The target is a nucleotidyltransferase domain-containing protein from an unclassified Bacillus, possibly a single domain of it, with the sequence: MHSLMSDFKRPWYIAGGWAVDLYLGYVSREHKDIEIVVFREDQTFLKDYLGKWDIDKVEDRELKSWGREFLHLPVHELHASNKKSGDKFEILLNETEGLEWVYRRDLRVKMPLTEAGSFTPSGLPYLSPLIVLLYKSKHIRPKDQQDFLIIYDKLSSKQKNWLSNALVLQDPEHLWLEKLREQ

The starting design is a 66-residue minibinder: MSRPTAAELRRAIRAVEAELQAALRESARSGRPDPELAARIARLRLELDRLISEHKEARRRERRQQ

A model of the two together, with the target as the first chain:
């Protein structure tokens, strides 16, 4: 993934379960899927950059070929595949407003773009664990619960408050709220 | 037989979470493979999956009764 995207000139981030491990600095569990984030406004740069790849969009719960149209919400999930190498990955189009990352499911939830991602010591960009957990919070799977508990131990009080405030807007009875409010 | 309430399931989830978090902290401290610890983590994840599913269903039932 790093070598494929190393020449991409717009912001991008490793997302999902791999972003959790990049934040931790070690492999915490097995991961099968590769997901990246690219901002919606940069989709044409992405399309040109991946010109040799087959890219499908998820629209109305179906995979459809991404042609030349500019993608708008609710379309946000893309599947890229390369027939020669057999490589596959997912692309999640994320939203911005000015200098802020904005949560597509609730526009009241925002984060400064300078905080939306970080870099490993080797320069690999990954999505903020807060954003990763926010997306996982919608439909918690067992691996998502593990990711939450591991990340929880490394979050500052400010980060815990950010996530707690975001989750309360989604579900005031969200399962993670009690843990986030300890201490 | 009555089914557990959402509140009861939340408490059960918290108990299993505490066990899972302790196991995850032990795994992080060790830094090397431990098959018994890995098996325990896997079992706790499966128990959480079951409890979370039951909690969702209990919330649906309780909302319908309002």
């Amino acid at each position: 993934m790093h070598s494929l995207m190393s020449d991409f000139k717009r912001p991008w981030y490793i997302a999902g379960g791999w972003a959790v491990d990049l934040y931790l600095g070690y492999v915490s569990r097995e991961h099968k899927d590769i997901e990246i984030v690219v901002f919606r406004e940069d989709q044409t740069f992405l399309k040109d950059y991946l010109g040799k790849w087959d890219i499908d969009k998820v629209e109305d719960r179906e995979l459809k070929s991404w042609g030349r149209e500019f993608l708008h919400l609710p379309v946000h999930e893309l599947h890229a595949s390369n027939k020669k190498s057999g490589d596959k990955f997912e692309i999640l189009l994320n939203e911005t407003e000015g200098l802020e990352w904005v949560y597509r499911r609730d526009l009241r939830v925002k984060m400064p773009l300078t905080e939306a991602g970080s870099f490993t010591p080797s320069g690999l960009p990954y999505l903020s664990p807060l954003i990763v957990l926010l997306y996982k919070s919608k439909h918690i799977r067992p691996k998502d619960q593990q990711d939450f508990l591991i990340i929880y131990d490394k979050l500052s009080s400010k980060q815990k408050n950010w996530l707690s405030n975001a989750l309360v807007l989604q579900d005031p009875e969200h399962l993670w709220l009690e843990k986030l409010r300890e201490q | 037989m009555s089914r557990p309430t959402a509140a009861e399931l939340r408490r059960a989830i918290r108990a299993v979470e505490a066990e899972l978090q302790a196991a995850l902290r032990e795994s992080a401290r060790s830094g090397r493979p431990d098959p018994e610890l890995a098996a325990r983590i896997a079992r706790l994840r499966l128990e959480l999956d079951r409890l979370i599913s039951e909690h969702k269903e209990a919330r649906r039932r309780e909302r319908r009764q309002q």

Two binder helices lie across a site that combines hydrophobic target residues (P142, L149, I150, L175), the glutamines Q145 and Q146, and several acids (D153, D171, E173, E178). On the first helix, L20 and L24 cover L149 and I150, while R10 and I13 meet L175. On the second, R45 hydrogen-bonds to Q146, L48 rests on Q145, and I52 and H55 also reach L175. All structures and outcomes here come from prediction rather than measurement, and real binding may differ.

The first variant, D49Q, scores below the starting design. The aspartate on the second helix lies against the target's P142, and with the longer, neutral glutamine the complex cannot be modelled with confidence. Either length or charge could be responsible.

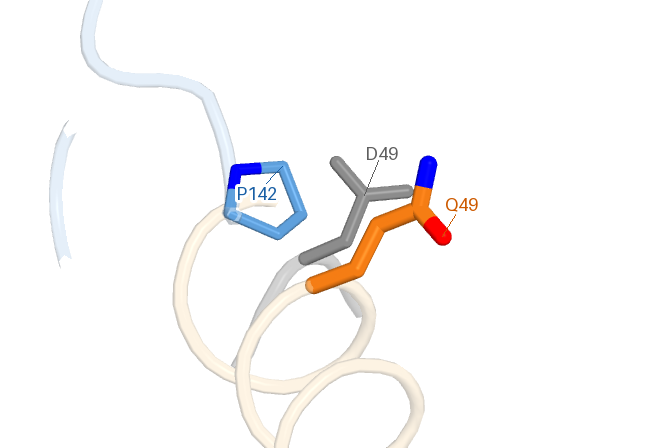
D49Q beside the target's P142, with the old side chain in gray, the new one in orange and target residues in blue. Dashes in these pictures mark polar contacts in a single prediction; the text counts only contacts that most of the models share.

R59Q is predicted to diminish binding. Near the end of the second helix, R59 forms salt bridges with the target's D171 and E173. The variant has no reliable pose, plausibly because glutamine offers these acids no complementary charge.

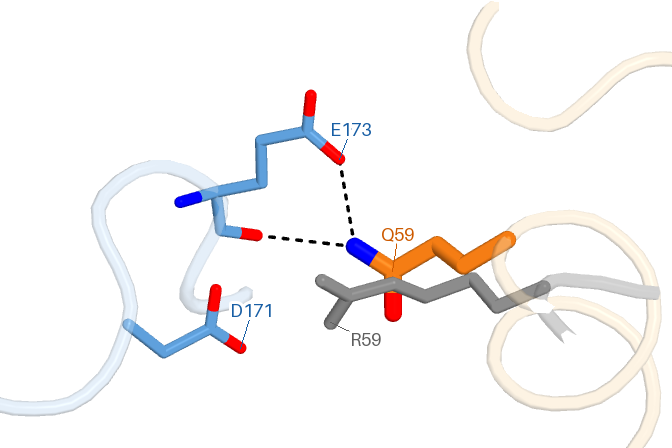
R59Q with the target's D171 and E173.

Together, Q21H, R32Q and K56Y rank far higher than the starting design, and this variant becomes the current lead. On the first helix, Q21 packs against the target's L149 and hydrogen-bonds to D153 and K179. Histidine preserves these interactions, adds a hydrogen bond to the L149 backbone and packs against Y152 and D153, as suits a flat ring that is also polar. Neither the loop residue Q32 nor Y56 contacts the target consistently, although K56 grazed H139, and the binder's E17 stops packing on Q145. The contacts point toward H21, but its contribution is not isolated.

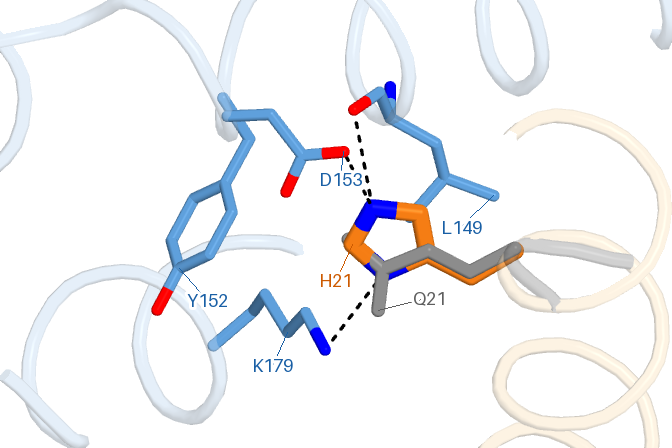
Q21H among the target's L149, Y152, D153 and K179.

The R14S variant is expected to be a weaker binder than the current lead. From the first helix, arginine both packs against the target's E178 and forms a salt bridge with it. Serine manages only a hydrogen bond, which suggests that polarity cannot replace a long, charged side chain here.

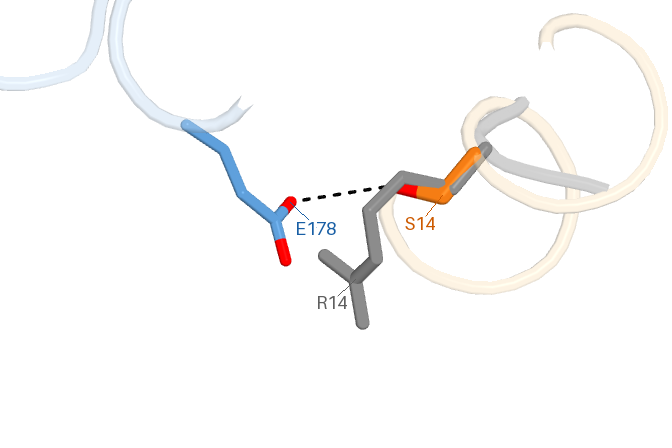
R14S opposite the target's E178.

With R25H, the score falls far below that of the lead. R25, further along the same helix, pairs with the target's D153. Histidine is shorter and mostly uncharged at neutral pH, so loss of that salt bridge is a likely reason why no dependable pose emerges.

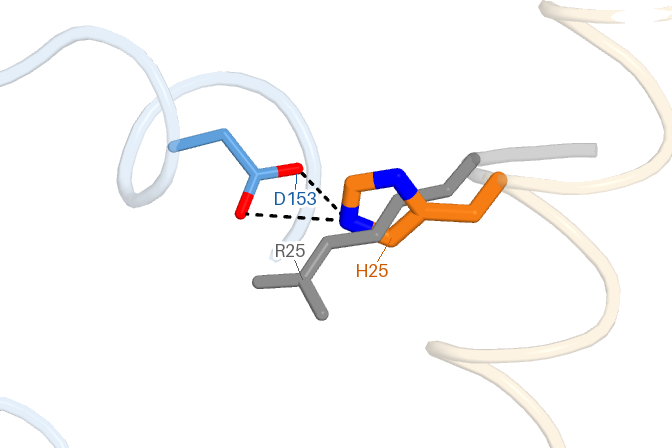
R25H and the target's D153.

A variant combining E17D, L48F and R59F is markedly inferior by the score. In the lead, E17 hydrogen-bonds to the target's Q145 and touches L149, L48 packs on Q145, and R59 pairs with D171. The mutations shorten an acid, enlarge a packing residue and remove a positive charge. The resulting placement is too uncertain to show which matters most, though R59Q already suggests a cost for the lost charge.

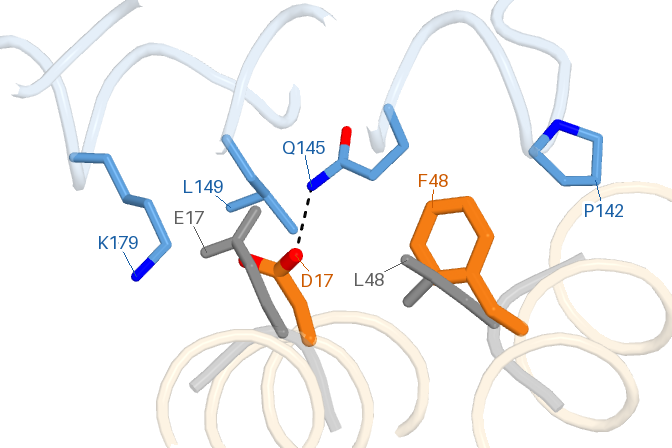
E17D and L48F near the target's P142, Q145, L149 and K179.

E17S is predicted to boost binding greatly, and it is carried forward in a new lead. Serine keeps the hydrogen bond to the target's Q145 but gives up packing on L149. Contacts also shift elsewhere: the binder's I52 moves from L175 to I140, and Y56 now packs on H139 and hydrogen-bonds to the I140 backbone, while H21 loses Y152 and K179. A small, neutral residue may let the helices settle differently, bringing the second against the target loop around I140. Removing a negative charge from a face that meets several acids may also help.

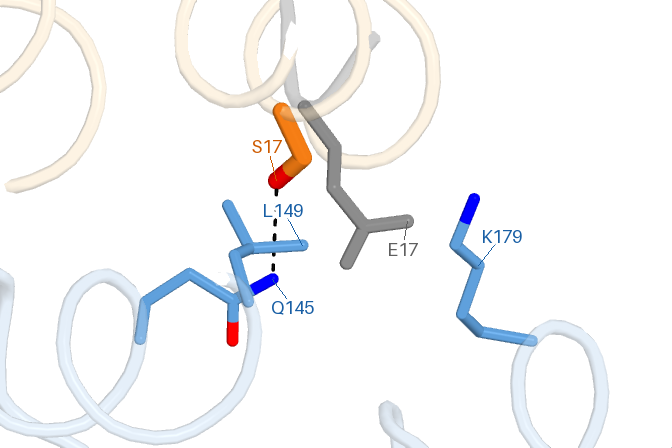
E17S with the target's Q145, L149 and K179.

The combination of A7R, I52L and R59K scores about level with the lead and is not kept. Position 7, early in the first helix, has no lasting target contact with either side chain. L52 extends its packing from I140 to R141 and P142, and the binder's S17 and L48 gain contact with L149 and P142, respectively. Conversely, K59 pairs with D171 but not E173, H55 leaves L175, and Y56 loses its backbone hydrogen bond. These gains and losses may offset one another.

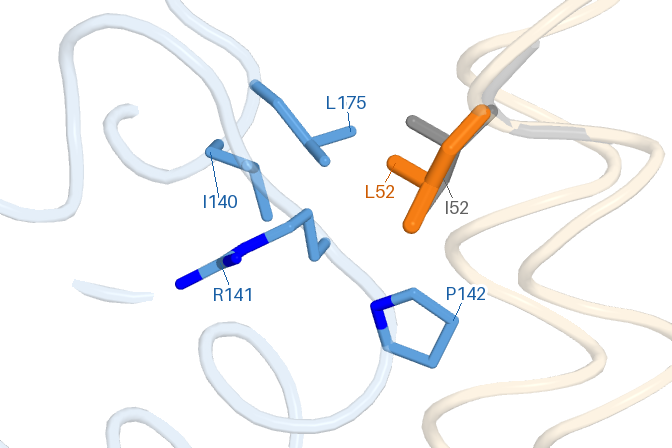
I52L among the target's I140, R141, P142 and L175.

Introducing R10N, R45T and D49L gives a variant that ranks far lower. In the lead, R10 packs on the target's E173 and L175 and forms a salt bridge with E173, R45 hydrogen-bonds to Q146, and D49 sits against P142. Two long cations become short neutral residues and an acid becomes hydrophobic. No trustworthy pose results, and the effects cannot be separated.

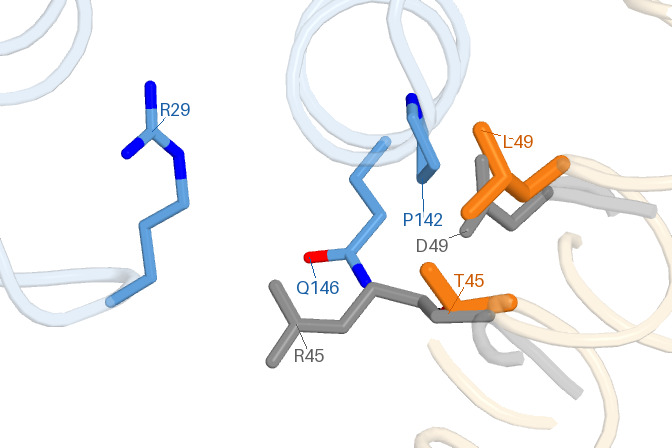
R45T and D49L near the target's R29, P142 and Q146.

D49Q, now made on the lead that contains S17, is expected to give a much weaker binder. Glutamine still packs on the target's P142, and the binder's R45 joins it there, but I52 loses I140 and Y56 loses H139. The longer side chain may hold the second helix away from this loop. In both backgrounds, the predictions prefer aspartate.

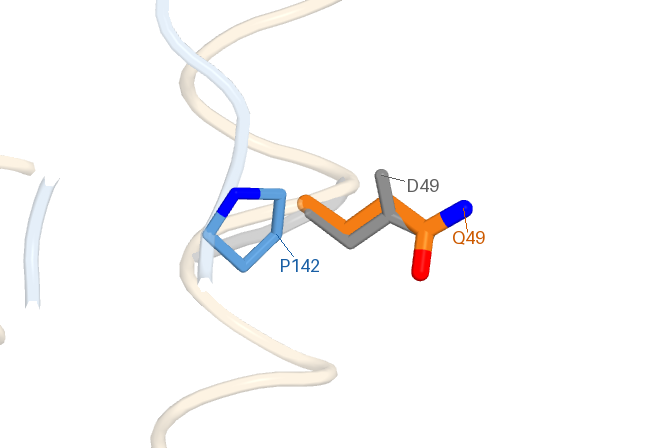
D49Q next to the target's P142.

A28H leaves the ranking essentially unchanged and is not adopted. At the end of the first helix, alanine only brushes the target's Y26, whereas the histidine ring packs against it. The binder's L24 meanwhile loses L149, so a peripheral contact may simply be traded for a more central one.

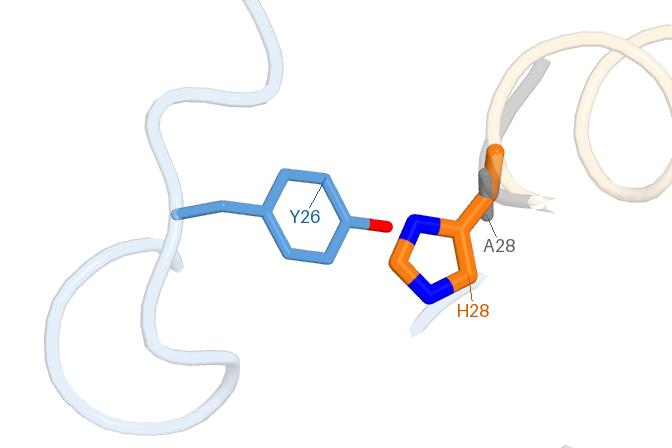
A28H and the target's Y26.

The single mutation R10A is inferior to the lead by the score. Alanine gives up the salt bridge and packing with the target's E173 and scarcely reaches L175, and the binder's Y56 also loses its contacts with H139 and I140. Arginine appears to serve two purposes here, its aliphatic stem covering the leucine while its charged tip meets the acid.

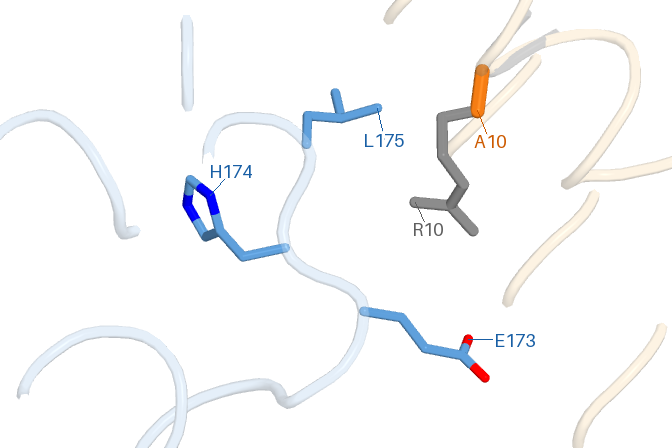
R10A with the target's E173, H174 and L175.

On its own, A7R has no appreciable effect on predicted binding, and the lead stands. Neither alanine nor arginine engages the target steadily, consistent with added positive charge being of little use where it finds no partner.

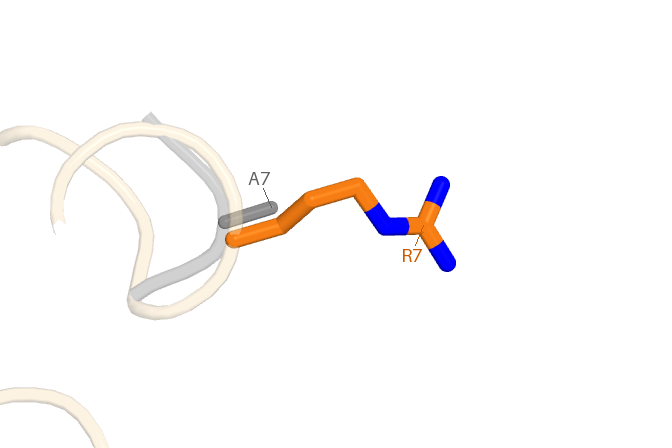
A7R, with no target residue close enough to be drawn.

R10A, R45N and H55Y are together predicted to diminish binding sharply. The replaced residues contact the target's E173 and L175 (R10), Q146 (R45) and L175 again (H55), and the variant cannot be placed confidently. The drop is larger than for R10A alone, implying a further cost from the shorter asparagine, the bulkier tyrosine or both.

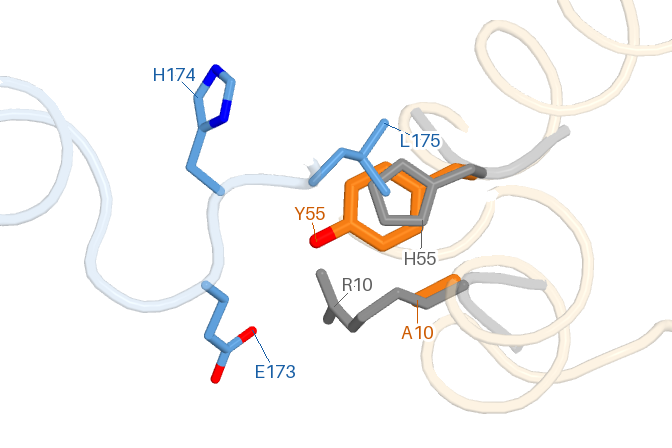
R10A and H55Y near the target's E173, H174 and L175, with the variant superposed on the lead's pose.

I52L alone ranks about the same as the lead, which is retained. Leucine again packs on the target's R141 and P142 as well as I140, and the binder's L48 gains P142. The extra contacts bring no evident benefit, and either aliphatic isomer seems to fit.

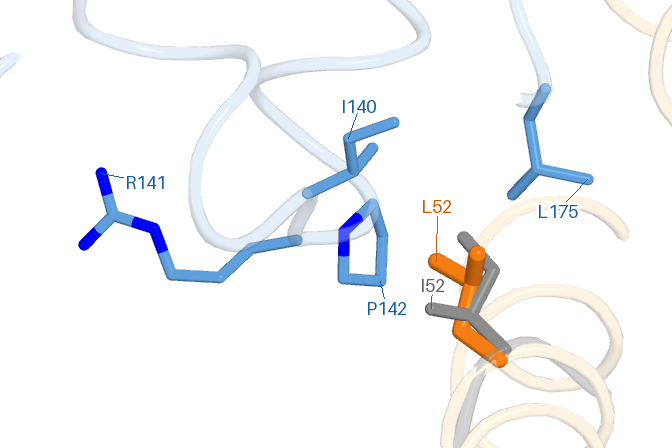
I52L against the target's I140, R141 and P142, with L175 also shown.

The best design overall carries E17S, Q21H, R32Q and K56Y. It scores far above the starting design and has a confidently predicted interface: MSRPTAAELRRAIRAVSAELHAALRESARSGQPDPELAARIARLRLELDRLISEHYEARRRERRQQ

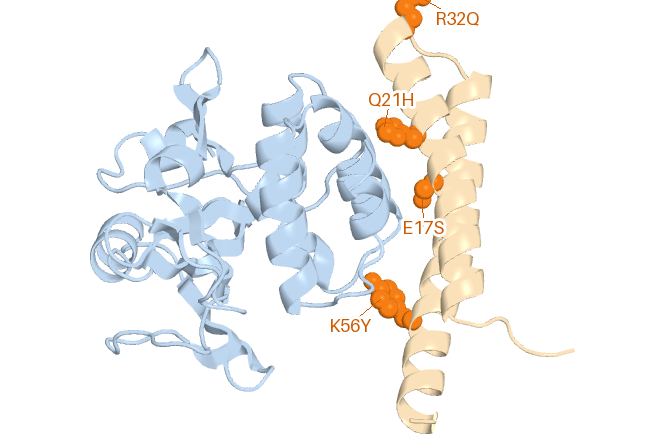
The final complex, with the target in pale blue, the binder in pale orange and side chains that differ from the start as orange spheres.

For this target, the predictions favor long, positively charged side chains facing its acids: binder R10 at E173, R14 at E178, R25 at D153 and R59 at D171 and E173. Each scores lower when replaced singly by a shorter, uncharged residue. Between them, a small, neutral hydrogen-bonding residue is favored at position 17, opposite Q145. Histidine at 21 engages L149 and D153, and tyrosine at 56 engages H139 and I140, although these two were only introduced together, alongside R32Q.

The modelled hydrophobic contacts come from binder I13 and H55 on L175, L20 and L24 around L149, L48 on Q145, and isoleucine or leucine at 52 on I140. The binder's D49 is best kept beside P142, where glutamine is disfavored, and R45 is probably worth keeping for Q146, though it was never changed alone. The changes to avoid are chiefly those that remove the paired arginines or loosen the second helix from the H139–I140 loop, while larger side chains at the peripheral positions 7 and 28 offer no predicted gain.